# A nanobody against a Lysobacter PRC-barrel domain

The target was a PRC-barrel domain protein from Lysobacter. The site lay mostly on its strands, where acidic side chains mingled with arginines and hydrophobic patches, and extended into neighbouring loops.

Target sequence: MDPQAPRLYADPRGIWRDDGAGRVHGIRWADIDGIDGYAIDVVDRKLIFVELGTVSGDSLELRTDWPGYREVATAMSVHLPGLDLDALKRLEFALPDDPPAVLWWRD

Starting nanobody (VHH): EVQLVESGGGLVQPGGSLRLSCAASGNHIRFERMYWVRQAPGKGLEWVSEIIGDPDYTKYADSVEGRFTISRDNAKNTLYLQMNSLRPEDTAVYYCAKRGRGGSDLEDLFASRGQGTLVTVSS

Computed backbone of the complex, before any changes:
């Protein structure tokens, strides 16, 4: 585990990223308008991102290798009607050249 | 909500150097994907550089690779672009940006950007 990585968690209000030293940022469940997933090659590995967007154009990006991601992914399937947890799991097979995958959108 | 203010632009001779700064407030930028983009007079937005995550992974447009360096100082919540070996074609308004919600158009992707700082490279 990378000691400098943020820690992800979820609660009834939303998804939160704890950056340490009392710095917590996040997005409320009600404000999430859509979710996209994609992969990026870096020198020695692939990074997989899940991007949570709002109607205003703001976003919160999660990395799937950050502590707490699995708990947050489960929480997303509970709090967001129609979100396909298997689609989230399939992101491990995403290729960097693939277009971003649309994982969920609010009706 | 993140607010971004660029600074450090100015007039410089070809071959010169400048360091641009992007002060962020409202959100901490340590773990955000952050970008520099530029807009030359009469042209559209051009992606210049990206810094990804912590540890910092960096990417550059071919036109600036080897000359420009993106970095950030998490204690100051500030993004930097060190520009060396400047050329007249680098003349542009430079913007820092947080990636906006996904889309194919560059302007949609960089909806969250500052007001810009002008860099003029002229002999």
């Amino acid at each position: 585990m990378d000691p400098q990585a943020p820690r992800l968690y979820a609660d009834p209000r939303g998804i939160w990223r704890d950056d340490g030293a009392g710095r917590v940022h996040g997005i409320r469940w009600a404000d999430i308008d859509g979710i996209d997933g994609y992969a990026i090659d870096v020198v020695d590995r692939k990074l997989i991102f899940v991007e949570l967007g709002t109607v205003s154009g703001d976003s919160l990006e999660l990395r799937t290798d950050w502590p707490g991601y699995r708990e947050v992914a489960t929480a997303m399937s509970v709090h967001l009607p129609g979100l396909d947890l298997d689609a989230l799991k399939r992101l491990e097979f995403a290729l960097p050249d693939d277009p971003p995958a649309v994982l969920w959108w609010r009706d | 909500e993140v607010q971004l203010v660029e600074s450090g632009g100015g007039l410089v001779q070809p071959g010169g150097s400048l360091r641009l700064s992007c002060a962020a407030s409202g959100n901490h930028i340590r773990f955000e994907r952050m970008y520099w983009v530029r807009q030359a007079p009469g042209k559209g937005l051009e992606w210049v550089s990206e810094i990804i995550g912590d540890p910092d992974y960096t990417k550059y447009a071919d036109s600036v690779e080897g000359r420009f360096t993106i970095s950030r100082d998490n204690a100051k919540n500030t993004l930097y672009l060190q520009m060396n070996s400047l050329r007249p074609e680098d003349t542009a308004v430079y913007y820092c940006a947080k990636r906006g919600r996904g889309g194919s158009d560059l302007e949609d992707l960089f909806a969250s950007r500052g007001q810009g700082t002008l860099v003029t490279v002229s002999s």

All structures and outcomes here were predicted by computation, and none was measured in an experiment. Each step altered the best design so far, the incumbent. Numbering is sequential along each chain, not by an antibody scheme, and residues belong to the nanobody unless assigned to the target.

## CDR1 and the middle of CDR3

The first step, Phe31→Leu in CDR1, was predicted to strengthen binding greatly and gave a new incumbent. The phenylalanine had rested against target Gln4, Ala5, Pro6, Asp19 and Trp66. Leucine gave up target Gln4 and Ala5, kept the rest and reached target Arg17. Arg30 gained a hydrogen bond to the backbone of target Asp19, and Asp54 engaged target Pro6 and Arg63, although Tyr57 lost its bond to target Arg45. The smaller hydrophobic side chain probably let its neighbours settle closer.

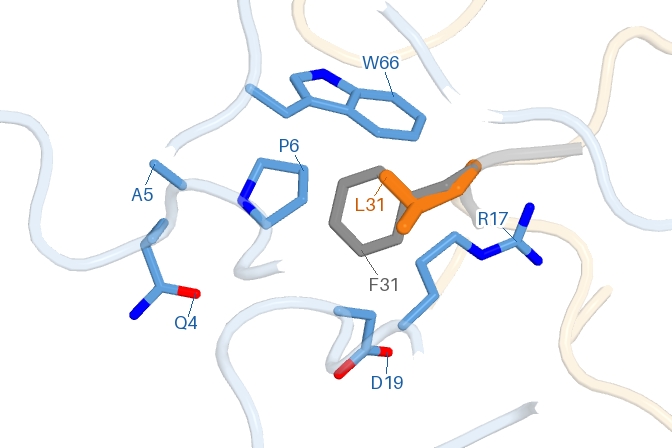
Phe31→Leu, with the old side chain in gray, the new in orange, and target residues including Pro6, Arg17, Asp19 and Trp66 in blue. Dashes in these pictures mark polar contacts in a single prediction; the discussion ignores those that don't recur across predictions.

Glu32→Ser in CDR1 with Arg101→Phe in CDR3 scored far below the incumbent. Serine lost the salt bridge to target Arg17 and only grazed target Glu61. Phenylalanine traded a salt bridge with target Asp33 for broad contact with the target strands at Gly34 to Asp36 and Glu51 to Gly53. Arg33 also lost its bridge to target Glu61. Lost charge pairing may explain the result, but the cost could not be divided between the changes.

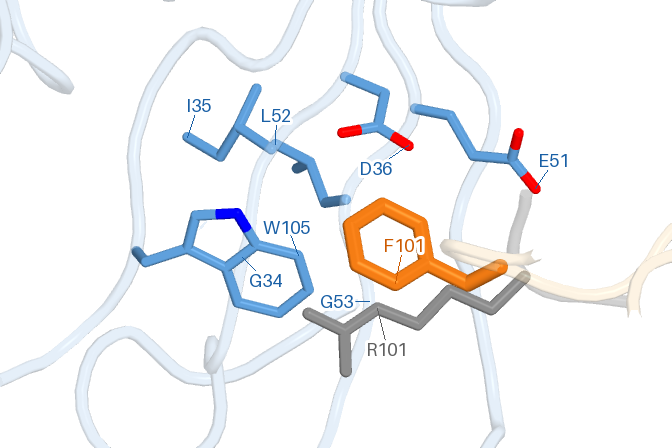
Arg101→Phe beside target Gly34, Ile35, Asp36, Glu51, Leu52 and Gly53.

Arg30→Leu with Arg101→Lys came out far behind in the prediction. Arg30 had hydrogen-bonded to the backbone of target Gln4 and Asp19, while Arg101 had engaged target Asp33 and Thr54. Leucine has no side-chain donor and lysine has fewer than arginine, but the variant could not be placed reliably, so there were no new contacts to interpret.

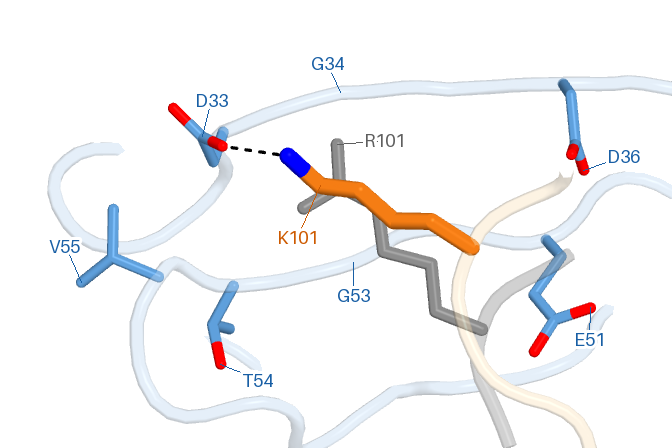
Arg101→Lys with target Asp33, Asp36, Glu51 and Thr54.

## CDR1 and its border with CDR2

His28→Asp in CDR1 with Asp54→Glu in CDR2 was far inferior by the score. His28 had leaned on target Arg23, whereas aspartate sat near the like charge of target Asp19. Glu54 kept the backbone hydrogen bond to target Arg63 but lost target Pro6 and Trp66. The nanobody shifted, and Asn27 parted from target His25. Both repulsion and the longer side chain could have contributed.

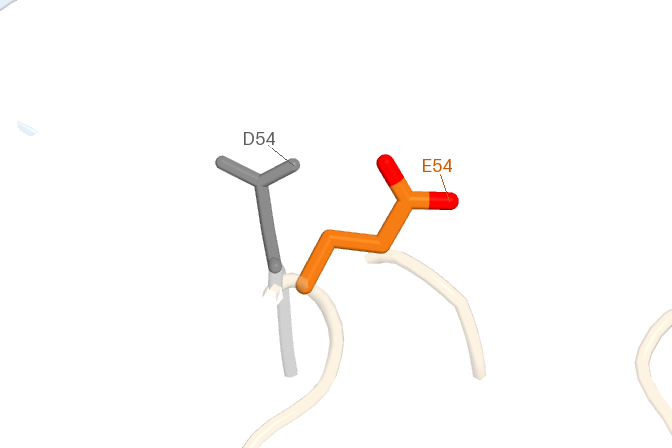
Asp54→Glu, with the old binder laid onto the new pose and no target residue near enough to draw.

Arg30→Tyr with Arg33→Ser was predicted to weaken binding sharply. Tyrosine touched target Asp19 without replacing the arginine's bonds to the target backbone. Arg33 had hydrogen-bonded to target Tyr38, lain across target Ile40 and Phe49, and formed a salt bridge with target Glu61. Serine made hydrogen bonds to that glutamate alone, presumably being too short to span the patch.

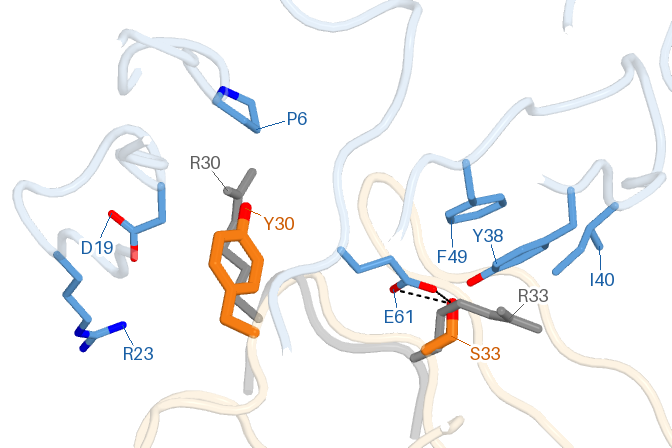
Arg30→Tyr and Arg33→Ser with target Asp19, Tyr38, Ile40, Phe49 and Glu61.

Asn27→Ser in CDR1 with Gly100→Asn in CDR3 scored above the incumbent, and both changes were carried forward. Serine preserved the hydrogen bond to target His25 with less packing. Gly100 had brushed target Glu51 and Ser59, and asparagine found no lasting partner. Next door, however, Arg101 exchanged its bond to target Thr54 for a salt bridge with target Asp36 and contact with target Gly34 and Glu51. Replacing a flexible glycine may have reshaped CDR3, though neither change was tried alone.

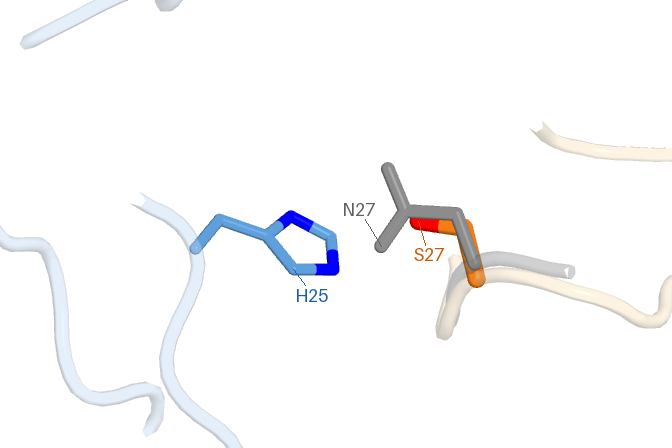
Asn27→Ser beside target His25.

His28→Thr fell far behind the new incumbent in the prediction. Threonine left target Arg23 and hydrogen-bonded to target Asp19 instead. Despite some new hydrogen bonds elsewhere, Asp54 lost target Pro6 and Trp66, Tyr57 lost target Leu47, and Glu32 came near the like charge of target Glu61. The local bond seems to have come at the expense of the wider fit.

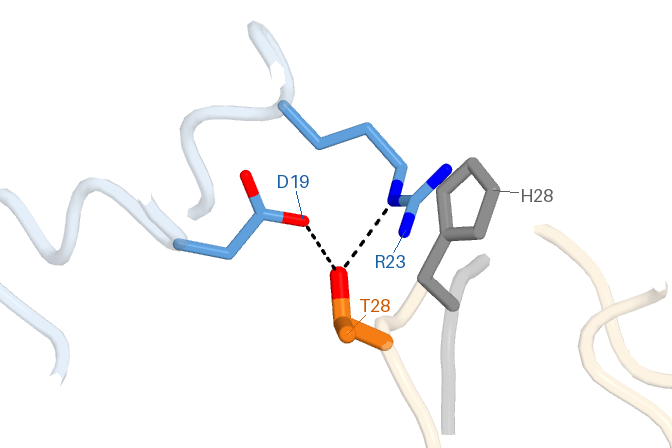
His28→Thr with target Asp19 and Arg23.

His28→Glu with Arg101→Tyr scored below the incumbent. Glutamate still reached target Arg23 but brought negative charge close to target Asp19. Tyrosine gave up the salt bridge to target Asp36 and made a main-chain hydrogen bond with target Gly57. The pose moved, and Arg33 came away from target Ile40 and Phe49, a loss that could not be traced to either change.

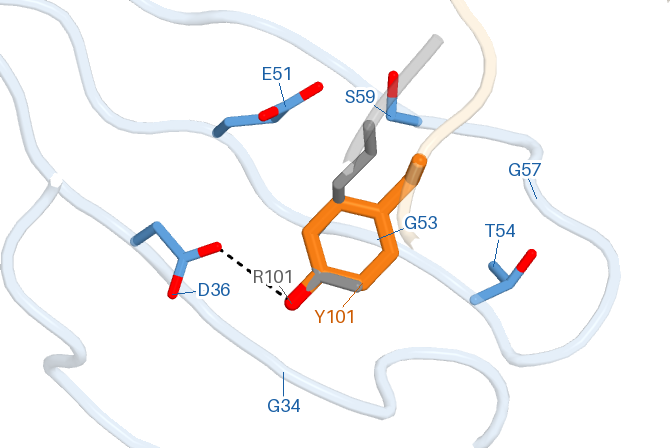
Arg101→Tyr with target Gly34, Asp36, Glu51, Gly53 and Gly57.

Glu32→Gln with Asp54→Tyr was predicted to weaken binding greatly. Glutamine, similar in size to glutamate but neutral, lost the salt bridge to target Arg17 and held nothing steadily. Tyrosine spread over target Asp2, Gln4, Ala5 and Pro6 and bonded to the backbone there, but lacked the hydrogen bond to target Trp66. The added surface apparently did not repay the lost polar contacts.

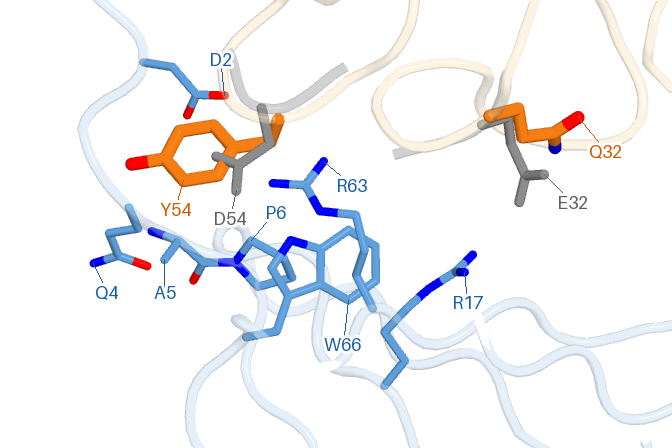
Asp54→Tyr and Glu32→Gln with target Gln4, Ala5, Pro6, Arg17, Arg63 and Trp66.

Leu31→Phe with Tyr57→Trp in CDR2 scored far lower than the incumbent. Phenylalanine lost leucine's contact with target Arg17, as the first step would suggest. Tyr57 had covered target Val42 and Leu47, whereas tryptophan covered target Ile40 and Val42 and bonded to the backbone of target Asp41. The binder shifted, and Gly53 lost its backbone bond to target Arg63. Since phenylalanine was already disfavoured here, the tryptophan's own effect remained unclear.

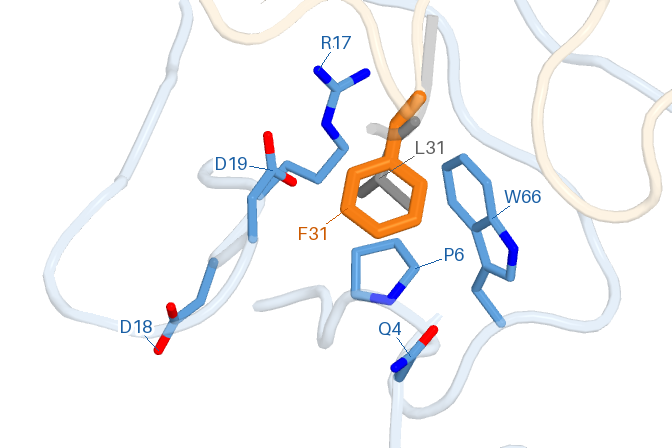
Leu31→Phe among target Pro6, Arg17, Asp19 and Trp66.

## CDR3 and the acidic strands

His28→Tyr with Arg99→Trp's smaller aromatic counterpart, Arg99→Tyr, came out far behind in the prediction. Tyr28 stayed against target Arg23, as histidine had. Arg99 had bridged target Glu51 and Glu61 and hydrogen-bonded to target Tyr38, but Tyr99 merely rested against target Tyr38 and Glu61. Arg33 lost its salt bridge too. Removing positive charge from this acidic patch was a plausible cause, though the pair did not isolate it.

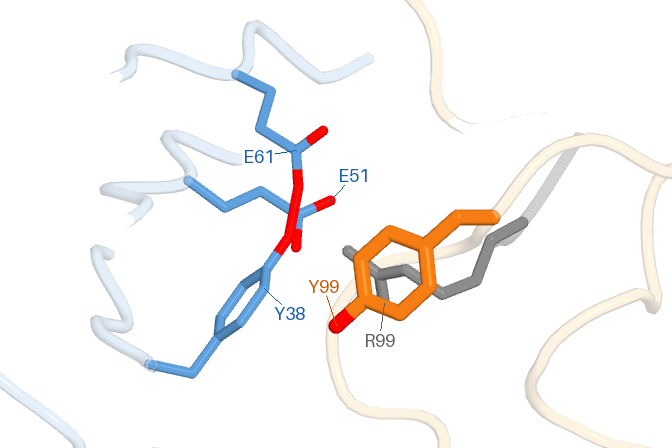
Arg99→Tyr with target Tyr38, Glu51 and Glu61.

Gly53→Pro in CDR2 with Arg101→Phe came out ahead in the prediction and became the incumbent. Proline kept the backbone hydrogen bond to target Arg63 and may have stiffened its loop. Phenylalanine lost the salt bridge to target Asp36 but lay across target Gly34, Ile35, Asp36, Glu51, Gly53 and Gly57, with a main-chain bond to the last. Glycines leave a strand's backbone exposed, which can suit a flat ring. Lys98 gained a bond to the backbone of target Ser59, while Arg99 lost its bonds to target Tyr38 and Glu61. The same phenylalanine had fared badly alongside Glu32→Ser, which cast suspicion on that serine, although the backgrounds differed.

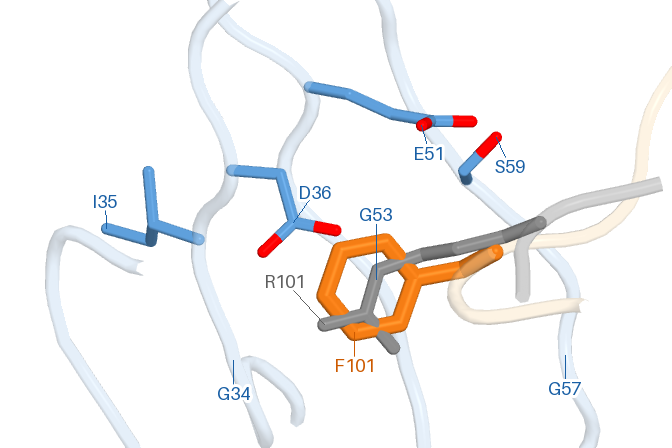
Arg101→Phe with target Gly34, Ile35, Asp36, Glu51, Gly53 and Gly57.

Arg30→Leu with Phe101→Tyr was far inferior to that design by the score. Leucine still touched target Asp19 but could not bond to the backbone there or at target Gln4. Tyrosine kept the main-chain bond with target Gly57 but lost target Ile35 and Asp36. Either set of losses could have mattered.

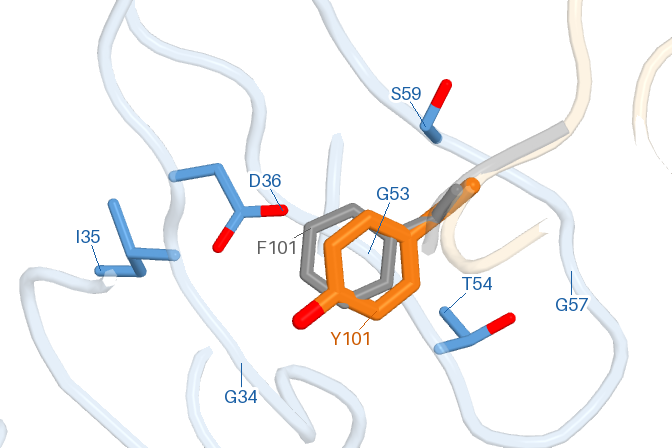
Phe101→Tyr beside target Gly34, Ile35, Asp36, Gly53 and Gly57.

## Around target Pro6 and Trp66

Leu31→Ile with Asp54→Pro was predicted to weaken binding. Isoleucine, which branches nearer the backbone, no longer reached target Trp66. Proline touched that tryptophan and target Gln4 and Pro6, but could not reproduce aspartate's side-chain hydrogen bond. Arg99 regained its bond to target Tyr38, which seemingly did not offset the looser hold on the tryptophan.

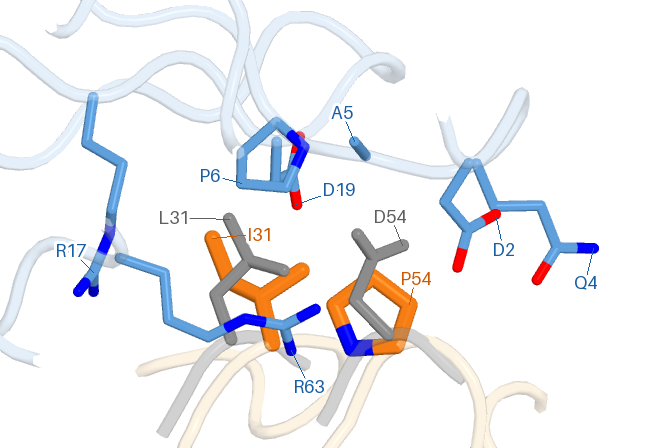
Asp54→Pro and Leu31→Ile with target Gln4, Pro6, Arg17, Asp19 and Arg63.

Leu31→Lys with Arg33→Asn scored far below the incumbent. No dependable pose emerged, so any explanation rests on the old contacts. Lysine would have put a charge where leucine met target Pro6, Arg17 and Trp66, and asparagine would have lacked the charge to pair with target Glu61.

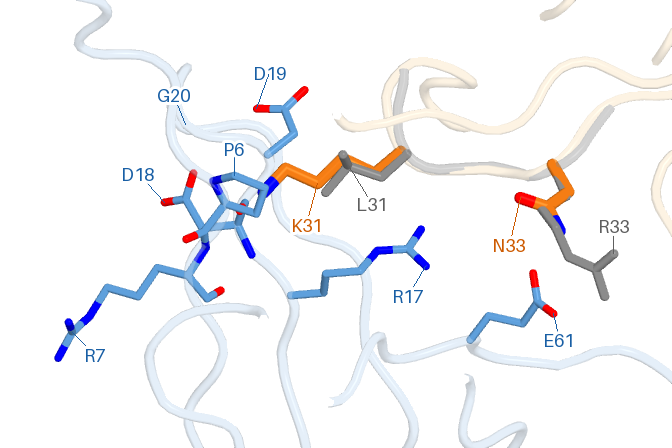
Leu31→Lys and Arg33→Asn laid onto the earlier design's pose, with target Pro6, Arg17, Asp19 and Glu61.

## Around target Tyr38, Glu51 and Glu61

Arg99→Trp with Phe101→Asp was predicted to weaken binding severely. This complex also could not be modelled with confidence. The changes removed the partner of target Glu51 and put a carboxylate where the ring had met target Asp36 and Glu51, so a charge mismatch was a reasonable guess.

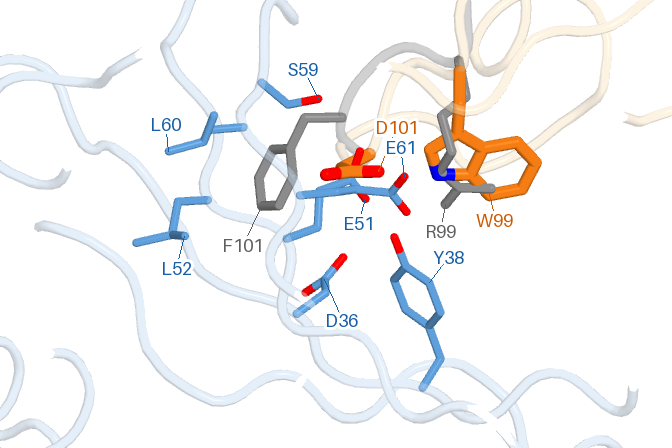
Phe101→Asp and Arg99→Trp laid onto the earlier design's pose, with target Asp36, Tyr38, Glu51 and Glu61.

Arg99→Tyr alone came out far behind in the prediction. The salt bridge to target Glu51 became simple packing, and hydrogen bonds vanished from Ser27, Lys98 and Phe101 to target His25, Ser59 and Gly57, respectively. This isolated the importance of Arg99, whose charge pairing probably helped to seat the rest of CDR3.

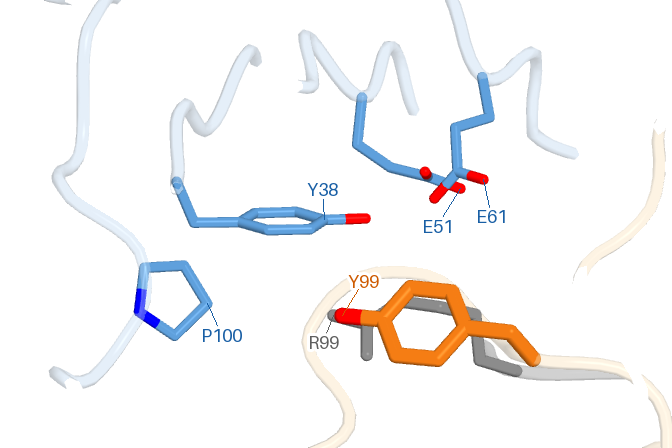
Arg99→Tyr with target Tyr38, Glu51, Glu61 and Pro100.

Arg30→Tyr with Arg33→His was much inferior by the score. Tyrosine again touched target Asp19 without the arginine's hydrogen bonds. Histidine, shorter and mostly neutral, only skimmed target Tyr38, Ile40 and Glu61. Lys98 and Phe101 also lost their bonds to the target backbone, suggesting that the disturbance spread into CDR3.

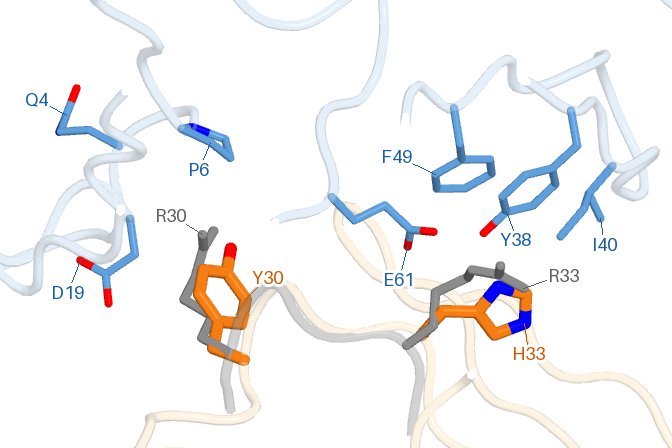
Arg33→His and Arg30→Tyr with target Gln4, Asp19, Tyr38, Ile40, Phe49 and Glu61.

## The whole interface

The best design carried Asn27→Ser, Phe31→Leu, Gly53→Pro, Gly100→Asn and Arg101→Phe. It scored far above the start, and its interface was predicted with confidence.

Final sequence: EVQLVESGGGLVQPGGSLRLSCAASGSHIRLERMYWVRQAPGKGLEWVSEIIPDPDYTKYADSVEGRFTISRDNAKNTLYLQMNSLRPEDTAVYYCAKRNFGGSDLEDLFASRGQGTLVTVSS

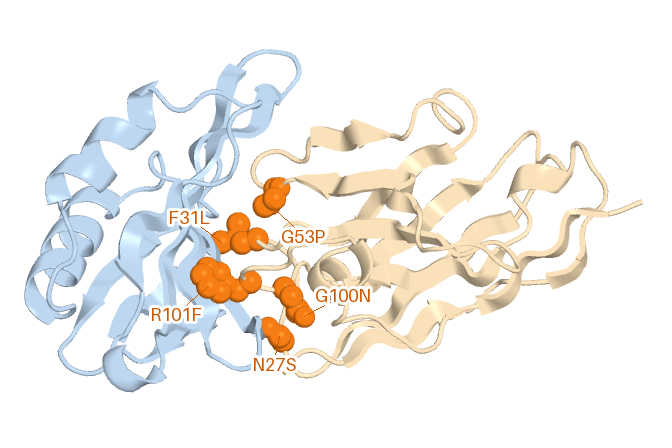
The whole final complex, with the target in pale blue, the binder in pale orange and side chains that differ from the start as orange spheres.

The predictions favoured a binder anchored through CDR1 and CDR3. Single changes gave the firmest evidence: leucine over phenylalanine at 31, against target Pro6, Arg17 and Trp66; histidine over threonine at 28, beside target Arg23; and arginine over tyrosine at 99, paired with target Glu51. Paired changes suggested keeping Arg30 as a donor to the target backbone, Glu32 as the acid opposite target Arg17, and Arg33 as a long cation spanning target Tyr38, Phe49 and Glu61.

Also on paired evidence, the predictions favoured a flat, nonpolar ring at 101 over the target's glycines, a small hydrogen-bonding residue at 27, and proline and asparagine in place of the glycines at 53 and 100. In CDR2 they supported the short Asp54 beside target Trp66, with Tyr57 over target Val42 and Leu47. They argued against acids at 28 or 101, a charge at 31, and giving up the polar contacts of positions 30, 32, 33 and 99, even for a larger aromatic surface.